The target was the archaeal protein LFW35_00020.

Target sequence: MRNIIKFLLESGLVGGAFSGKTGEYLVRLARWQIEERLGEKVAPPKKPEDSLLQKNMGAFVTLHAFKPRELRGCIGYIEPIMPLEKTVRECALHSAFGDSRFMPLEKSELSNTVVEVSVLTLPEIIEVKSPKEYLKKIEIGKDGLVLEAGHYRGVFLPQVPVEQKWNVEEYLCELCGKAGADADCWLAQDVKVYKFQTHIFSEEKPNGKVMKES

Starting nanobody (VHH) sequence: QVQLVESGGGLVQAGDSLRLSCAASGRNFSFYDMGWFRQALGKEREFVAVITALGGSTYYTDSVKGRFTISRDNAKNTVYLQMNSLKPEDTAVYYCARRDLFESGPMTSEENYHYWGQGTQVTVSS

Here is the predicted structure of the unmutated complex.
Amino acid sequence: MRNIIKFLLESGLVGGAFSGKTGEYLVRLARWQIEERLGEKVAPPKKPEDSLLQKNMGAFVTLHAFKPRELRGCIGYIEPIMPLEKTVRECALHSAFGDSRFMPLEKSELSNTVVEVSVLTLPEIIEVKSPKEYLKKIEIGKDGLVLEAGHYRGVFLPQVPVEQKWNVEEYLCELCGKAGADADCWLAQDVKVYKFQTHIFSEEKPNGKVMKES
Amino acid sequence: QVQLVESGGGLVQAGDSLRLSCAASGRNFSFYDMGWFRQALGKEREFVAVITALGGSTYYTDSVKGRFTISRDNAKNTVYLQMNSLKPEDTAVYYCARRDLFESGPMTSEENYHYWGQGTQVTVSS
């Protein structure tokens, strides 16, 4: 038992795929990258020892104005195309300066800006003996899903079924539709369903304490 | 920047075999679905085959099933199309294409592939 738990913690598979230290670092890194671009003379955050920083992973950086609380920019790469550390740095710059919905962030806005980093985990196959087992292995609000039914693929992020107020069965049916397949395709034995999570870390207030939101 | 470069095309006789290769630049090749499409002269580009990122599943258009085999070597960032029992109807420019594993929709639709090679000509004489 202890060796399995240690292995899972070291691999990032148990409850803390992301340590609080790594999440805090990513949020500080995002803010630092924006500050550096704006000409602030601030030191980069201290990098923790975590191999996940070098793994290719998808991420989003979201900026909010703090008072009033409003979206100010949100850019991400869902594709895991580059190391997580680099992904966060690039998304920070794009969210601050390259989101076409907003003017580029100005230095005077920094004190009223809250930084959030969302990280997407790699999809893992959900092993089932029968389709009804999905209903017990999928958690609304936690699990994003990827479905493959033949050459059809459907994808939903974890927040979608919460926003839509779906139960797990509705989630799977809608996922089939998103793929372009029949709504009941998830009942077929040759269908594959994968789950992934988003881990969200956000400043409580501008340049404040970093909290894990999910 | 991602680049896809096809090779292995040429002129062959009906019944012959060819192996196409597509070398992908960039990182994390194993996280992309890789597809082959073809365009015969005067025709619209059509799906040929795909190998998925998740689980390595393969799918083929009906006219090539049993004759063509798609495969990938993630260590070499390369996808292959082994084409056996070639027919004059297989004559086309063959394109390698890449789509994101988080993309929804049918993998047979070219609109869901965001990076494309320049193509390699395959000509099958009778």

All structures and effects on binding were computed, and none was measured in an experiment.

## Mutant 1: L101R/E103Q

The first mutant changed two residues in the binder's CDR3 loop (numbering is sequential along each chain). Leu101 lay against target Pro123 and hydrogen-bonded through its backbone to Arg153, while binder Glu103 only grazed target Arg153 and Val155. Computed binding went down sharply from the starting design, which remained the running best. No reliable bound structure emerged. Arginine was probably a poor match for a site between a nonpolar proline and another arginine, although E103Q may have contributed.

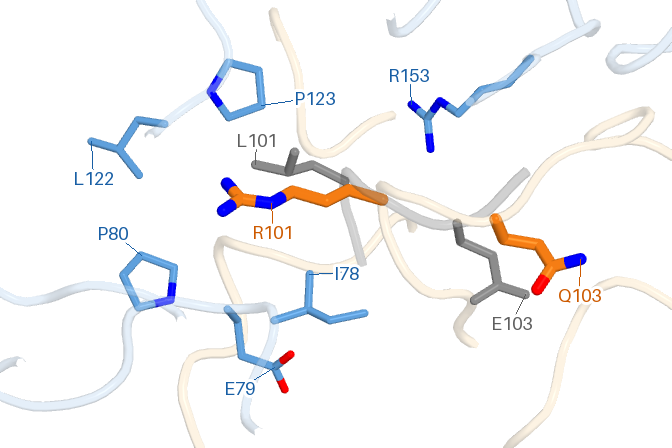
L101R/E103Q near target Ile78, Pro123 and Arg153, with old side chains in gray, new ones in orange and target residues in blue. Throughout, dashed lines are the polar contacts of just the one model drawn; only those that persist from model to model count as bonds in the text.

## Mutant 2: R27M/Y32M/G55D/S104H

Binder Tyr32 rested on target Glu79 and Ile81, and Ser104 hydrogen-bonded to the backbone of target Val155 while touching Lys178. Binder Arg27 and Gly55 made only marginal contact. The combination was computed to be strongly unfavorable, and its placement on the target was uncertain. Histidine may have been too large to reproduce the serine's hydrogen bond, but any of the four substitutions could have been responsible.

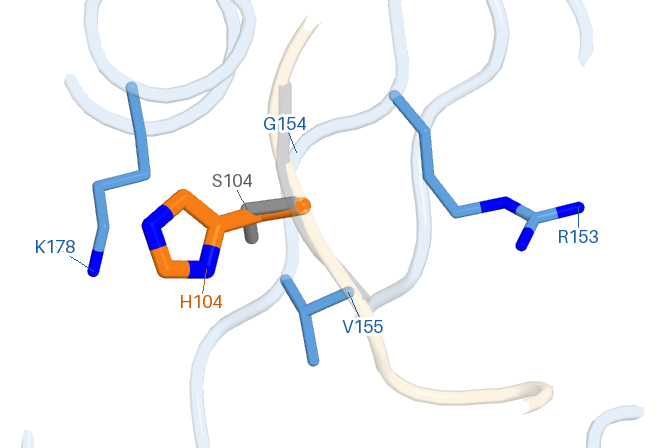
S104H beside target Gly154, Val155 and Lys178.

## Mutant 3: F102V/P106H

Binder Phe102 sat among target Ile78, Leu120, Pro123, Val146, Val155 and Phe196, and binder Pro106 leaned on target Tyr152. This mutant was predicted to bind much more weakly. Its contacts could not be established, but valine would probably underfill a hydrophobic pocket that held a phenyl ring, and losing the proline may have loosened the loop.

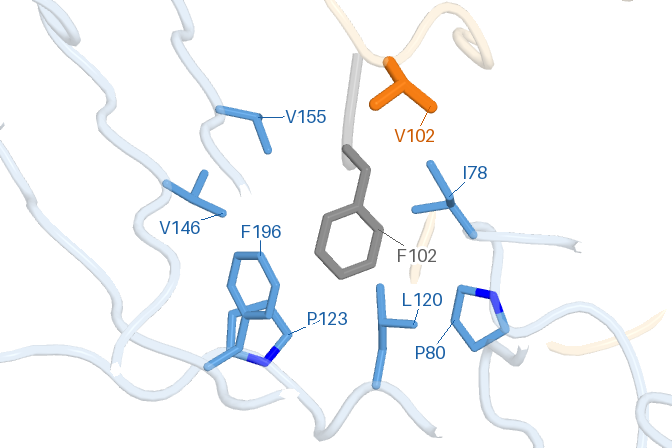
F102V, overlaid on the earlier design's pose, among target Ile78, Leu120, Val146, Val155 and Phe196.

## Mutant 4: N28Y/G55K

In CDR1, Asn28 touched target Asn56 and Pro80 and hydrogen-bonded to the Pro80 backbone. In CDR2, Gly55 brushed target Tyr194. Computed binding went down steeply, leaving no trustworthy model of the complex. Both substitutions added considerable bulk, so crowding at either site was a plausible cause.

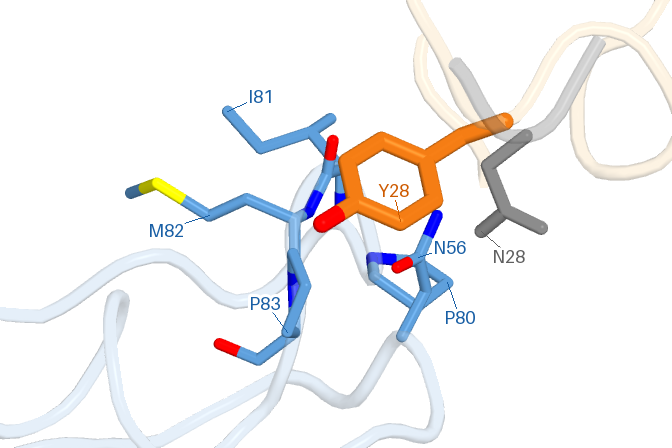
N28Y, overlaid on the earlier design's pose, near target Asn56, Pro80 and Ile81.

## Mutant 5: L54M/F102E

Binder Leu54 covered target Pro123, Val146 and Tyr194, adjoining the pocket occupied by binder Phe102. The pair of substitutions was computed to be highly unfavorable. No dependable structure was obtained, but F102E was the likelier cause: methionine preserves leucine's nonpolar character, whereas burying a carboxylate among hydrocarbon groups strips it of water with little compensation.

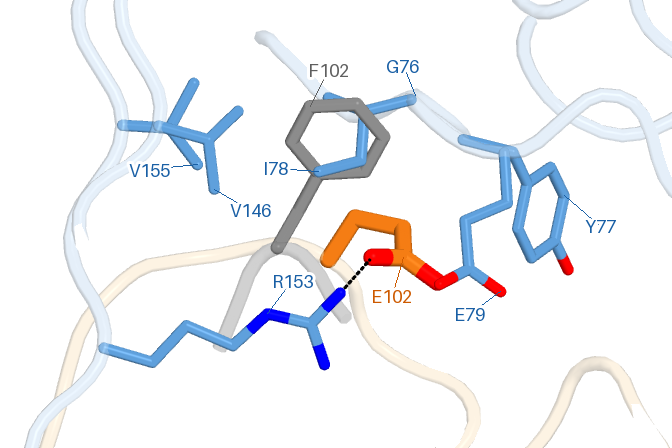
F102E with target Ile78, Glu79, Val146, Arg153 and Val155.

## Mutant 6: N28Y/L54Q/D100Y/P106S

This mutant altered all three binding loops. Asn28 had bonded to the target's Pro80 backbone, Leu54 covered the patch around target Val146, Asp100 lay against the like-charged target Glu79, and Pro106 met target Tyr152. It was predicted to bind far more weakly, with no well-defined orientation. Any relief of charge repulsion was apparently outweighed, perhaps by added bulk or lost nonpolar contact.

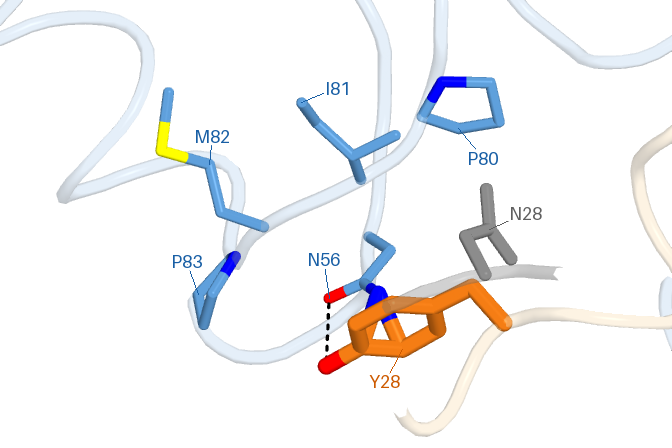
N28Y beside target Asn56, Pro80, Ile81 and Met82.

## Mutant 7: D33L/A53W

Binder Asp33 formed a salt bridge with target Arg153, which binder Ala53 just reached. Computed binding went down by a wide margin, and the new side chains could not be placed reliably. Leucine cannot form a salt bridge, and tryptophan needs much more room than alanine, so both may have disturbed the fit around the arginine.

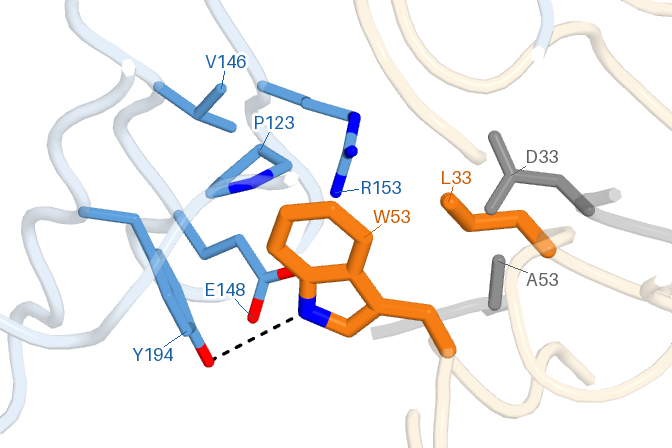
D33L/A53W near target Glu148, Arg153 and Tyr194.

## Mutant 8: F102N/S104P

Binder Phe102 filled the hydrophobic pocket, and nearby Ser104 bonded to the backbone of target Val155. Replacing both was computed to be very unfavorable. In the absence of a credible complex, chemistry suggested two reasons: asparagine is small and polar for such a pocket, and proline donates no hydrogen bond while restricting the shape of the loop.

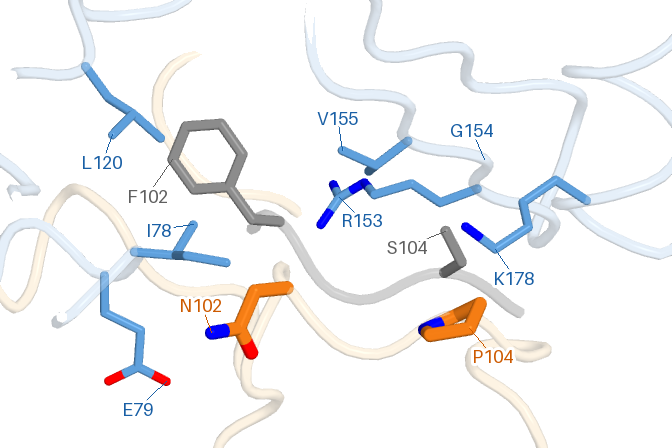
F102N/S104P, overlaid on the earlier design's pose, with target Ile78, Leu120, Val155 and Lys178.

## Mutant 9: N28S/T52R

Binder Asn28 contacted target Asn56 and Pro80, while binder Thr52 lay just within reach of target Glu148 and Arg153. The mutant was predicted to bind much more weakly, and its binding mode was unresolved. A long, positive side chain at position 52 might have crowded or repelled target Arg153, though this mutant alone could not separate the two substitutions.

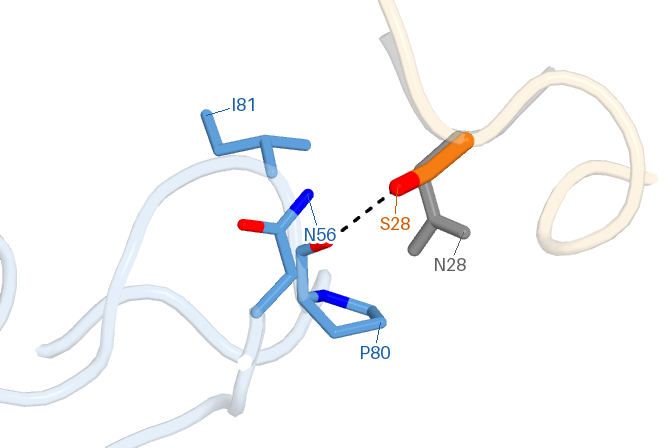
N28S with target Asn56, Pro80 and Ile81.

## Mutant 10: A53Y/M107Q

Binder Met107 lay across target Glu148, His151 and Arg153, and shared a main-chain hydrogen bond with His151. Binder Ala53 lightly touched the same arginine. Computed binding went down markedly, and no convincing arrangement was found. Tyrosine may have been too bulky at position 53, as suspected for tryptophan, or glutamine may have packed less well than methionine.

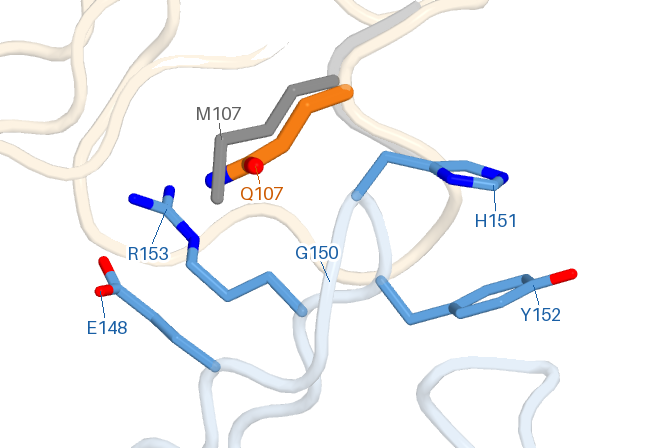
M107Q beside target Glu148, His151 and Arg153.

## Mutant 11: S104M/T108V

Two hydroxyl-bearing binder residues were replaced: Ser104, which bonded to the target's Val155 backbone, and Thr108, which rested on target His151. The result was computed to be strongly unfavorable. Its contacts were uncertain, but every mutant that removed Ser104 had fared badly, which suggested a need for a small hydrogen-bonding group there. That position was never changed alone, however.

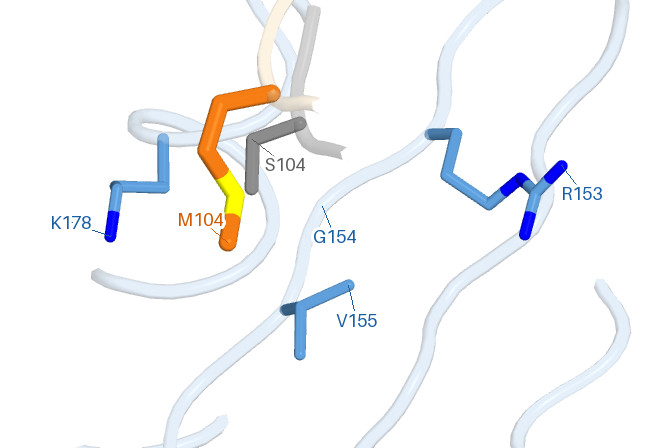
S104M near target Arg153, Val155 and Lys178.

## Mutant 12: N28L/L101D

Binder Asn28 offered a hydrogen bond to the target's Pro80 backbone, and Leu101 offered a nonpolar surface to target Pro123. With these polarities reversed, the nanobody was predicted to bind far more weakly and had no settled position on the target. A leucine side chain cannot supply that bond, and aspartate, like arginine earlier, probably put a charge where position 101 needed hydrocarbon.

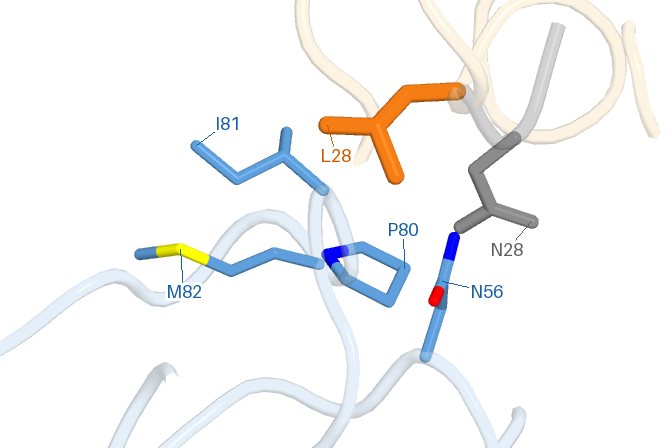
N28L, overlaid on the earlier design's pose, beside target Asn56, Pro80 and Ile81.

## Mutant 13: Y32F/T108S

This mutant removed a hydroxyl from Tyr32, which touched target Glu79 and Ile81, and a methyl from Thr108, which touched target His151. Computed binding was essentially unchanged, so the starting design remained the running best.

Phe32 kept the contact with target Glu79 but lost Ile81. Ser108 stayed against target His151 and added a hydrogen bond to it, while binder Met107 lost its contact with target Glu148. Small gains and losses may have canceled, and neither deleted group appeared essential.

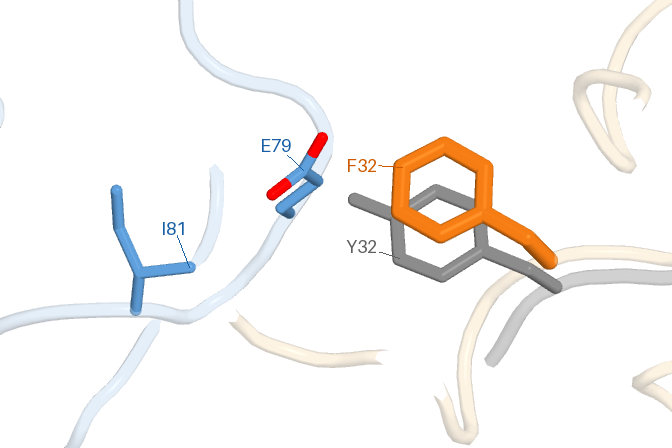
Y32F with target Glu79 and Ile81.

## Mutant 14: R27G/N28G/S57I/Y59P

In CDR1, Arg27 skimmed the target and Asn28 bonded to its Pro80 backbone. In CDR2, Ser57 hydrogen-bonded to target Lys192, and Tyr59 lay on target Gly150 and His151, bonding to the Gly150 backbone. Computed binding went down greatly, and the complex could not be modeled with confidence. The likely costs were lost hydrogen bonds in both loops and the changes in backbone preference that glycine and proline bring.

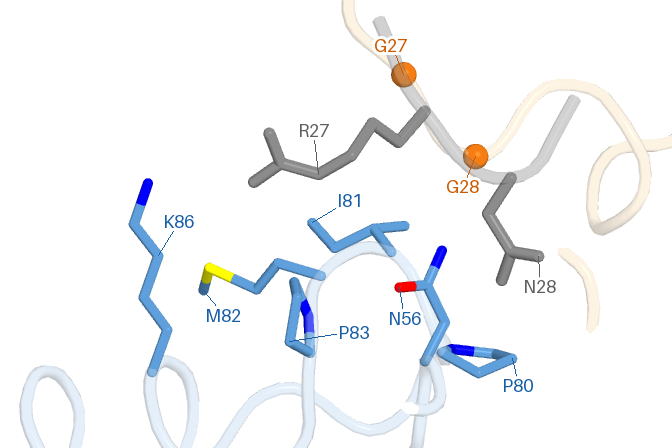
R27G/N28G near target Asn56, Pro80, Ile81 and Met82.

## Mutant 15: N28S/G55S

Serine replaced both Asn28, which contacted target Asn56 and Pro80, and Gly55, which scarcely reached target Tyr194. The pair was computed to be favorable, and this mutant became the running best.

Ser28 hydrogen-bonded to target Asn56 and to the backbones of Pro80 and Ile81. Binder Ser55 bonded to target Glu148 and rested against Lys192. These gains seemed to outweigh the lost contacts of Leu101 with target Pro123 and of Met107 with target Glu148. Serine probably suited both sites because it can reach polar partners while taking little room. Since N28S was also present in mutant 9, T52R became the likelier cause of that decline.

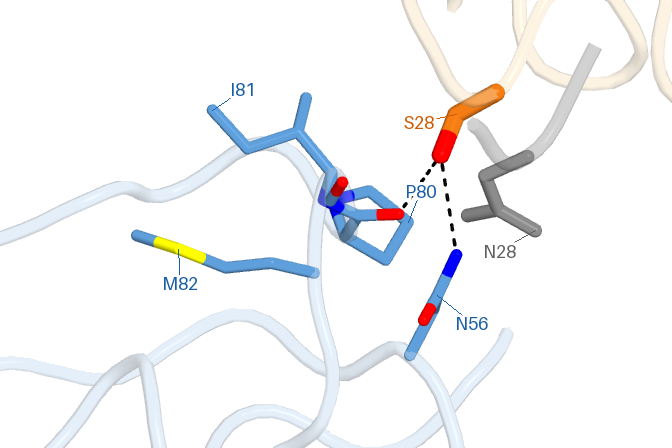
N28S beside target Asn56, Pro80, Ile81 and Met82.

## Mutant 16: R27M/F31Y/L101I/E103I

In the running best, which now carried N28S/G55S, Phe31 lay on target Pro80 and Leu122, and Leu101 made a backbone hydrogen bond to target Arg153. Binder Arg27 grazed target Ile81 and Met82, and Glu103 grazed target Arg153 and Val155. The mutant was predicted to bind more tightly, and all four substitutions were carried forward.

Ile101 kept the backbone bond and packed against target Ile78 and Pro123. Binder Tyr31 retained the phenylalanine's contacts, while Met27 and Ile103 stayed peripheral. Elsewhere, Asp100 left the like-charged target Glu79 for Ile78, Phe102 gained contact with target Leu120, and Ser28 lost its bond to target Pro80. Better nonpolar packing and less repulsion could explain the gain, although no single substitution could be credited.

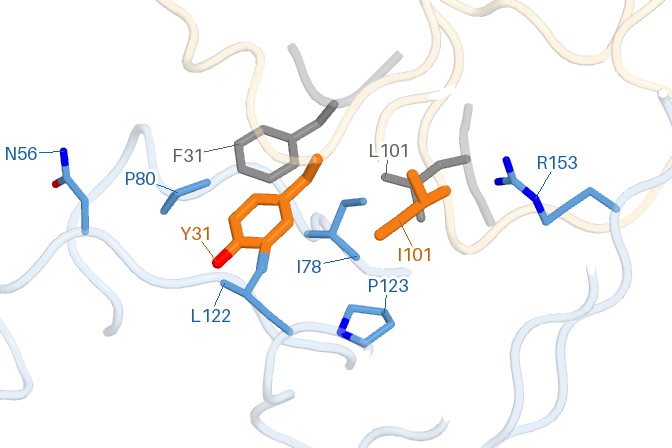
F31Y/L101I with target Ile78, Pro80, Leu122, Pro123 and Arg153.

## Mutant 17: Y32W/D100G

Binder Tyr32 and Asp100 both touched target Ile78 in the running best. One side chain was enlarged and the other removed. Computed binding went up, making this mutant the running best.

Trp32 lay against target Ile81, and Gly100 made little contact of its own. Its neighbors, however, gained: the backbones of binder Ile101 and Phe102 both hydrogen-bonded to target Glu79, and Ile101 reached target Pro80. Removing the aspartate may have let the negative glutamate approach the loop's main chain, although the tryptophan's share of the effect was not isolated.

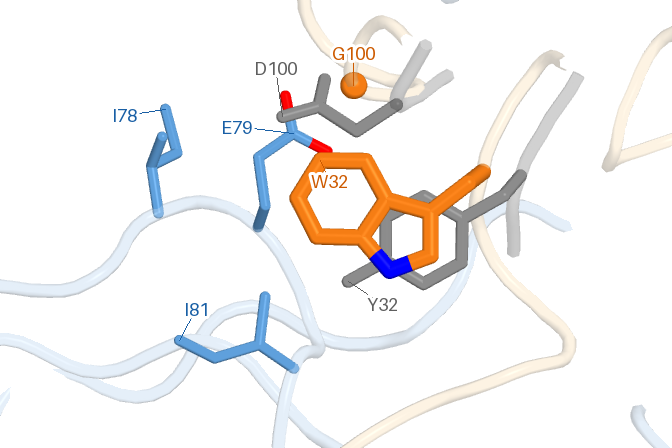
Y32W/D100G near target Ile78, Glu79 and Ile81.

## The resulting design

Mutant 17 was the best design overall. It carried R27M/N28S/F31Y/Y32W/G55S/D100G/L101I/E103I, had a confidently modeled interface, and was predicted to bind far more tightly than the starting nanobody.

Final sequence: QVQLVESGGGLVQAGDSLRLSCAASGMSFSYWDMGWFRQALGKEREFVAVITALSGSTYYTDSVKGRFTISRDNAKNTVYLQMNSLKPEDTAVYYCARRGIFISGPMTSEENYHYWGQGTQVTVSS

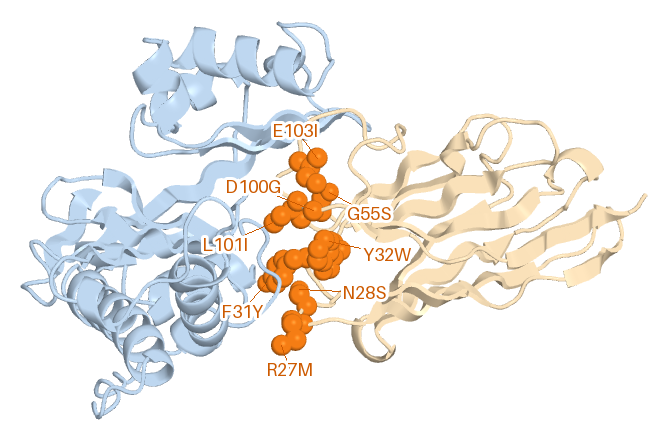
The final complex, with the target in pale blue, the binder in pale orange and side chains that differ from the start as orange spheres.

The predictions favored a hydrophobic center, with binder Phe102 in the pocket lined by target Ile78, Leu120, Val146, Val155 and Phe196, and aliphatic residues at binder positions 54 and 101 against target Pro123. Aromatic rings at binder positions 31 and 32 covered target Pro80, Ile81 and Leu122.

Around this center, the favored designs kept the salt bridge from Asp33 to target Arg153 and the hydrogen bonds from Ser104 and Tyr59 to the target backbone. The binder stretch from Gly105 to Thr108 ran along target His151 to Arg153, held partly by main-chain bonds. Gains accompanied small residues at binder positions 28, 55 and 100, although Ser28 was no longer a clear contact in the final model.

The predictions disfavored mutants with a small or polar residue at binder position 102, a charge at 55 or 101, bulky residues at 28, 52 or 53, or the loss of Asp33 or Ser104. Because substitutions always came in groups, these preferences remained inferences. Taken together, they favored a binder that filled the nonpolar pocket, met its polar rim without crowding it, and kept negative charge away from target Glu79.